Client: My target is an HTH tetR-type domain-containing protein from Lacticaseibacillus: MTQMSDLRTRRTLFAIDRTFFNLLKTHDFTDLNVSLICAETHITRSTFYQYYLDLDDWLERIVGRYALEAQSLISCADQASAADLSALVAKFQENHDAVLMLFKIHHPAGDLQAELVKLFATAFAPLVQQDDYLAQLYAQAAVVSVSWQLQHPKDLRQQPLTSVVQALCDQA

My starting design is a 77-residue minibinder: MSREELEDFFMELQKDPEYERILDRIDERLVEYAKENGIEGVEDLTKEEFMAIFREVAPEKDESFYEGLYAYYQRIL

How does it sit?

Consultant: Mainly along the target's first helix. Binder F10, Y72, R75 and I76 gather around target F14, while binder E7, D24 and D27 form salt bridges with target R18, R8 and R11, respectively. All structures and outcomes here are model predictions, so experiments might disagree.

Client: What happens with the binder edits R3M, E28L, I76M and L77A?

Consultant: R3 grazes target H96 and D97, E28 meets target M4, and I76 meets target F14. L77 touches target L7 and hydrogen-bonds through its backbone to target R10. This mutant is less likely to bind, by the model. It has no reliable placement, so contacts cannot explain why.

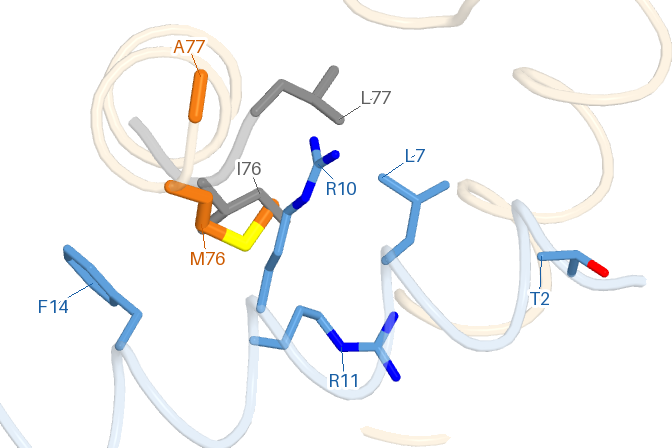
Binder edits I76M and L77A near target L7, R10 and F14, with old side chains gray, new ones orange and target residues blue. Here and below, any dashes link polar atoms that lie close in one sampled model; the description keeps to bonds found in a majority of the models.

Client: And Q14M, D24R, E43Q and R75Y?

Consultant: Q14 and E43 hydrogen-bond to target R18 and T2, D24 pairs with target R8, and R75 lies against target F14. The set is predicted to be harmful. Its position on the target is uncertain, though reversing a charge beside target R8 could cause repulsion.

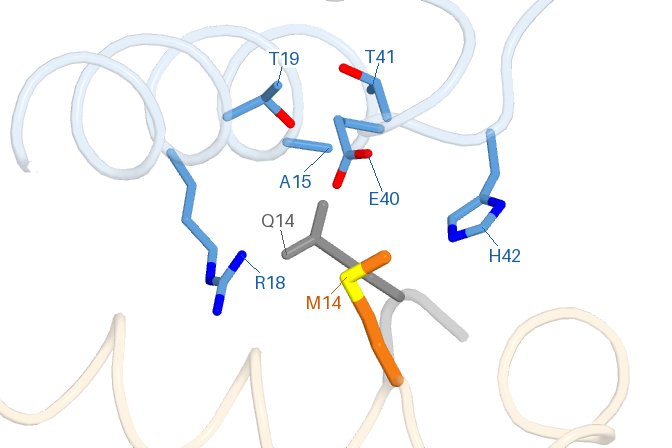
Binder edit Q14M near target A15, R18 and T41.

Client: What about V31I alone?

Consultant: V31, in helix 2, only brushes target T2, Q3, M4 and L7. The edit is computed to be strongly favorable, and this mutant becomes the parent for further edits. I31 nestles against all four residues, its extra carbon probably filling a gap. Binder K15, V42 and I76 also gain contacts.

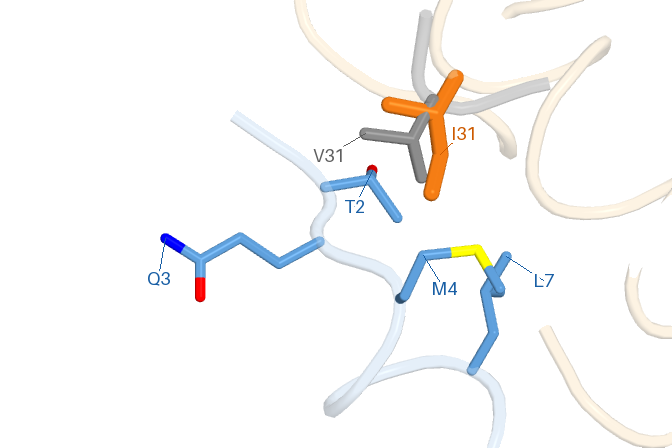
Binder edit V31I near target T2, Q3, M4 and L7.

Client: How do I31Y, K35E, Q74R and R75M fare?

Consultant: I31 holds that N-terminal patch and R75 touches target F14, while K35 and Q74 lack steady partners. The model makes this mutant less likely to bind than the parent. Y31 keeps the packing and adds hydrogen bonds to the target backbone, but M75 leaves target F14. That loss may outweigh the added bonds, though no edit is isolated.

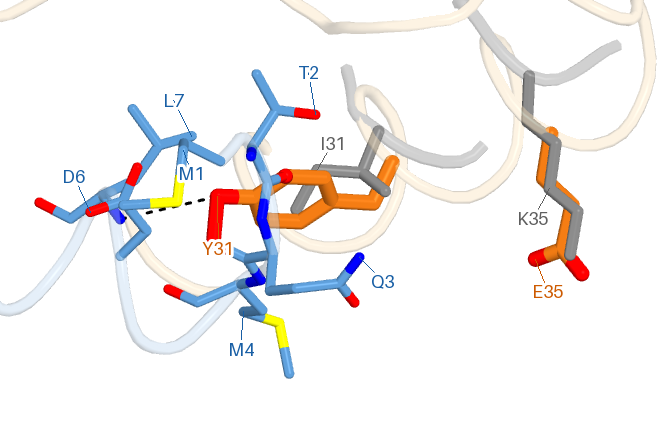
Binder edits I31Y and K35E near target T2, Q3, M4 and L7.

Client: What does Q14P do?

Consultant: Q14, in helix 1, touches target A15 and hydrogen-bonds to target R18 and the backbone of target T41. The edit is predicted to be harmless but no help, so the parent stays. P14 only skims the target, while binder M11 gains contact with target N22. The glutamine's bonds seem dispensable or compensated.

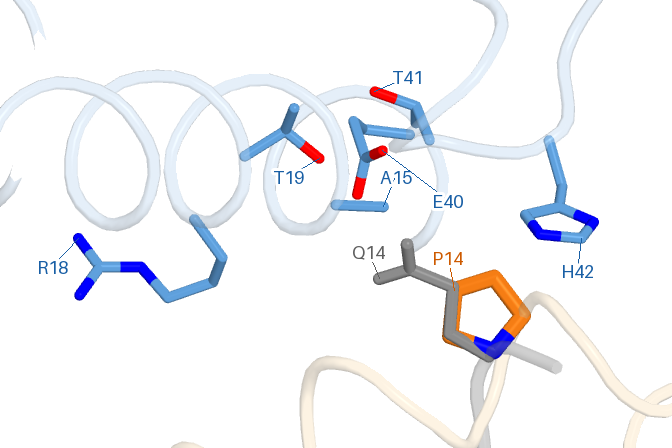
Binder edit Q14P near target A15, R18 and T41.

Client: Suppose Q14P comes with K15R, E20Q and F50M?

Consultant: Q14 has those same contacts, K15 rests on target H42, and E20 and F50 have no lasting target contact. The combination is computed to be favorable and becomes the parent. P14 sits against target A15, and Q20 grazes target R11. R15 keeps target H42 and adds a salt bridge to target E40 and a hydrogen bond to its backbone. Arginine's branched, charged tip plausibly contributes, but the credit belongs to the group.

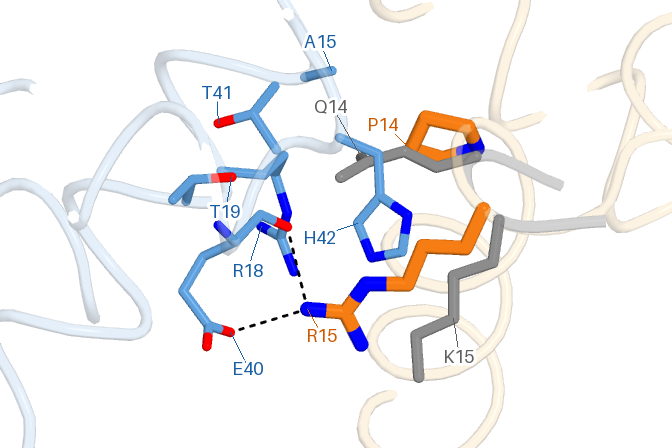
Binder edits Q14P and K15R near target A15, E40 and H42.

Client: And R3S, D16S and I26V?

Consultant: In this parent R3 forms a salt bridge with target D97, while D16 and I26 have no steady target partner. This mutant is more likely to bind, by the model, and takes over as parent. None of the new residues holds the target, but binder F10 gains target R18 and binder Q20 hydrogen-bonds to target R11. The benefit may be indirect.

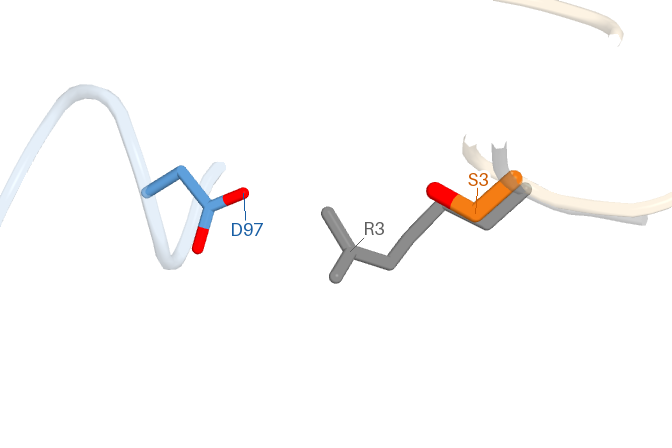
Binder edit R3S near target D97.

Client: What of E7I, E43H, Y72Q and R75K?

Consultant: E7 pairs with target R18, and E43 brushes target T2. Y72 and R75 flank target F14, with R75 also hydrogen-bonding to target N95. These edits are predicted to be very harmful. The binder shifts, the salt bridge and hydrogen bond disappear, and binder Q72 and F10 lose target F14, although K75 keeps it. Weakening neighboring anchors together probably unseats it.

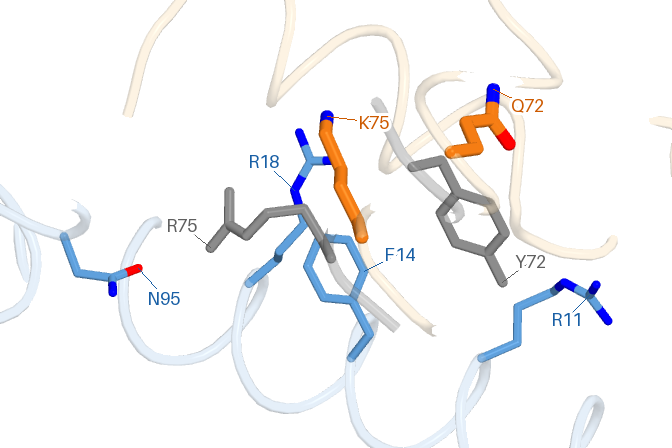
Binder edits R75K and Y72Q near target F14, R18 and N95.

Client: How about M11D, R15H, L23E and L77W?

Consultant: M11 lies across target R18, T19 and N22, and R15 holds target E40 and H42. L23 leans on target R11, and L77's backbone bonds to target R10. By the model, this mutant is far less likely to bind. D11 and E23 gain salt bridges to target R18 and R11, but the methionine's packing and the bonds to target E40 and R10 go. New charge pairs apparently cannot replace them.

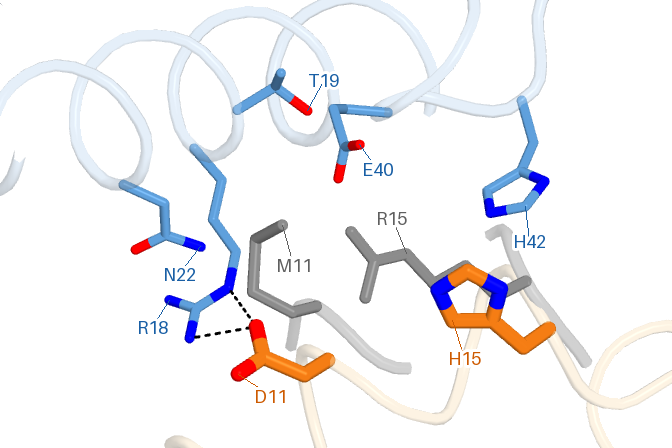
Binder edits M11D and R15H near target R18, N22, E40 and H42.

Client: What comes of D24P, I31T and G41A?

Consultant: D24 bridges target R8 and R11, I31 fills the N-terminal patch, and G41 skims target T2. The result is computed to be strongly unfavorable. P24 loses both salt bridges, T31 hardly reaches the patch, and A41 has no steady contact. Threonine is probably too small, and proline may also distort helix 2.

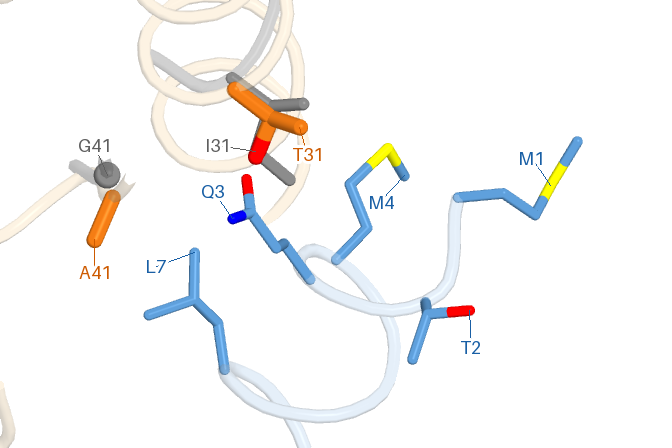
Binder edits I31T and G41A near target T2, Q3, M4 and L7.

Client: And E28W by itself?

Consultant: E28, in helix 2, rests against target M4. The swap is predicted to be harmful. W28 still touches that methionine, while binder K35 gains target M1 and binder I76 stops packing against target R10. The contacts offer no clear explanation.

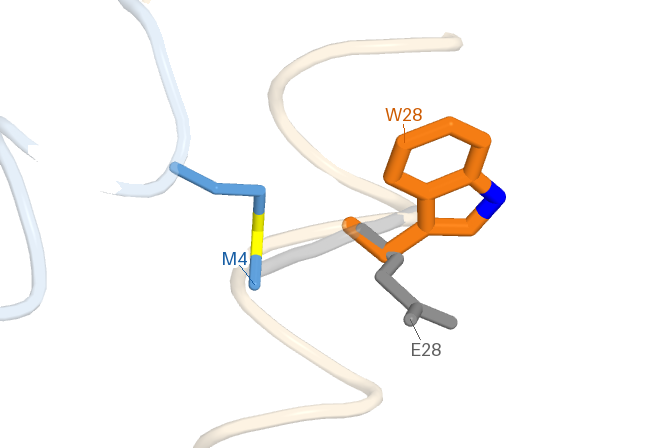
Binder edit E28W beside target M4.

Client: What about E7K, L23F and I76V?

Consultant: E7 pairs with target R18, L23 touches target R11, and I76 contacts target R10 and F14. The model rates this mutant much less likely to bind. F23 and V76 keep their packing partners, but K7 loses the salt bridge and sits near target K25. Positive charge facing a positive surface is a plausible cause.

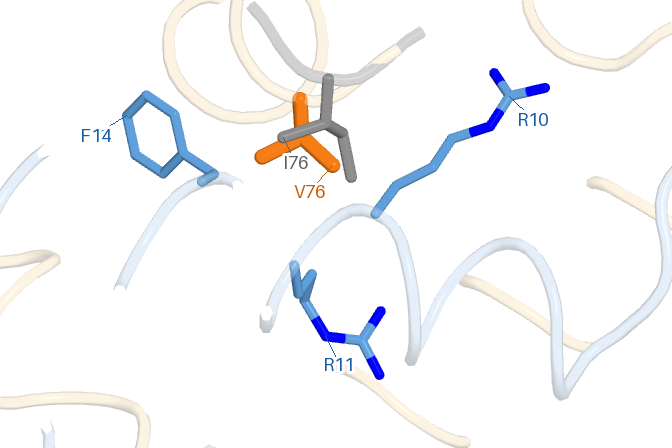
Binder edit I76V near target R10, R11 and F14.

Client: How do R15F, V42N and R75I compare?

Consultant: R15 engages target E40 and H42, loop residue V42 touches and backbone-bonds to target T2, and R75 meets target F14 and N95. Together the edits are computed to be highly unfavorable. F15 makes only glancing contact, N42 and I75 retain packing without the hydrogen bonds, and binder E7 loses its salt bridge. The lost polar links likely help position the binder.

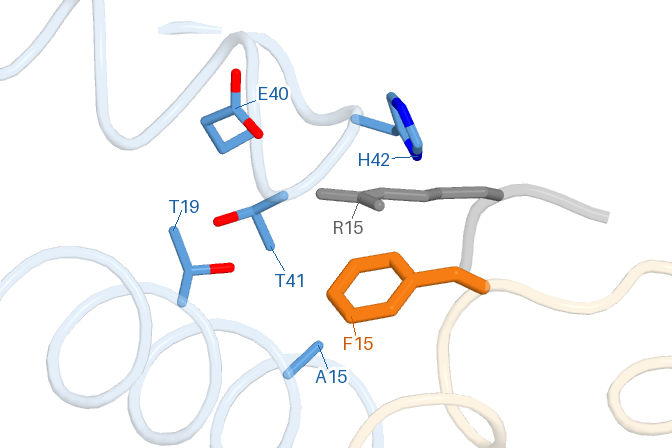
Binder edit R15F near target A15, T19, E40 and H42.

Client: And F10M, Q20N, D24L and R75W?

Consultant: F10 covers target F14 and R18, Q20 bonds to target R11, and D24 pairs with target R8 and R11. R75 again meets target F14 and N95. This set is predicted to be severely harmful. W75 keeps only target F14, M10 and L24 scarcely reach the target, and N20 lets go. Losing both the phenyl ring and the acid probably matters.

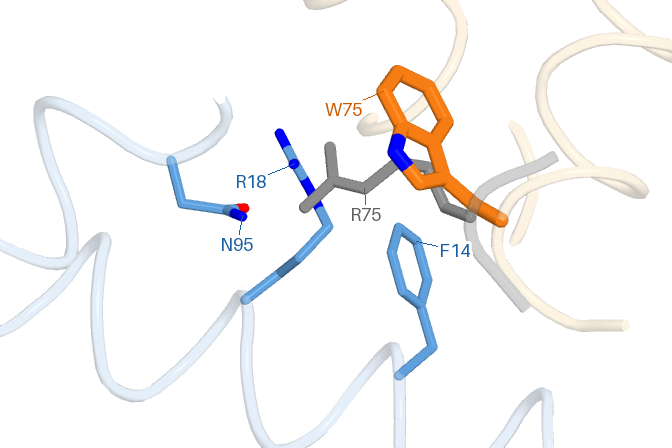
Binder edit R75W near target F14, R18 and N95.

Client: What does T46S do?

Consultant: T46 sits in a loop without steady target contact. The edit is computed to be neutral, and the parent stays. S46 is equally uninvolved, which probably explains the result, although binder K35 picks up target M1.

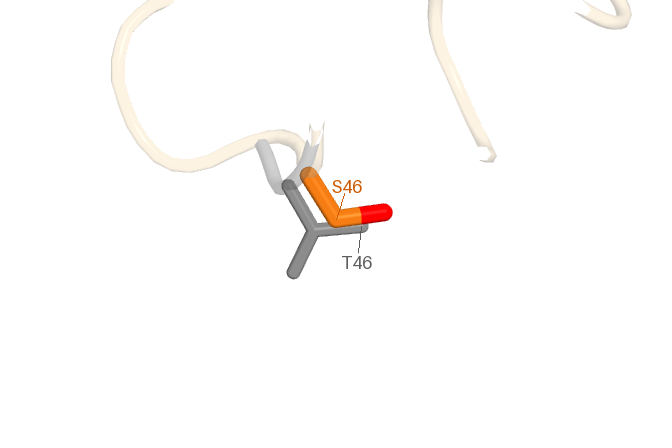
Binder edit T46S, with no target residue near enough to draw.

Client: Which design comes out best?

Consultant: The one carrying V31I, then Q14P, K15R, E20Q and F50M, then R3S, D16S and I26V. It is far more likely to bind than the start, by the model, and its predicted interface is confident.

Its sequence is: MSSEELEDFFMELPRSPEYQRILDRVDERLIEYAKENGIEGVEDLTKEEMMAIFREVAPEKDESFYEGLYAYYQRIL

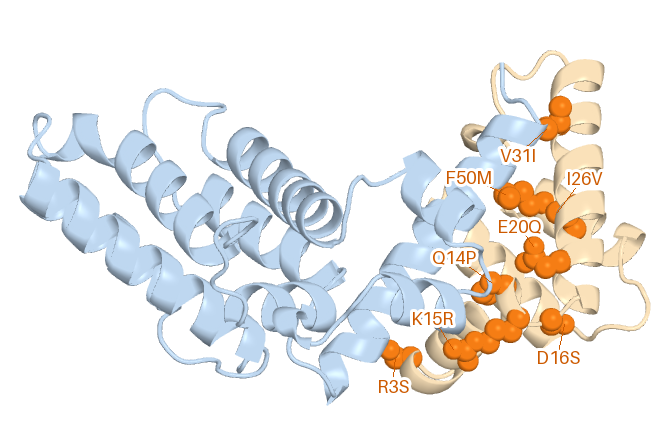
The final complex, with the target pale blue, the binder pale orange and side chains that differ from the start as orange spheres.

Client: So what does this target want from a binder?

Consultant: The clearest predicted preference is isoleucine at binder position 31, against target T2, Q3, M4 and L7. Mostly from grouped edits, the predictions also favor acids at binder 7, 24 and 27 facing the target's arginines, though 27 is never varied. They favor aromatics at binder 10 and 72, with R75 and I76, around target F14. Methionine at binder 11 suits target R18, T19 and N22, and arginine at binder 15 reaches target E40.

They disfavor tryptophan at binder 28, and combinations that remove or reverse those acids, shrink residue 31 or strip the packing around target F14. Extra hydrogen bonds or salt bridges do not guarantee better predicted binding when existing contacts are lost.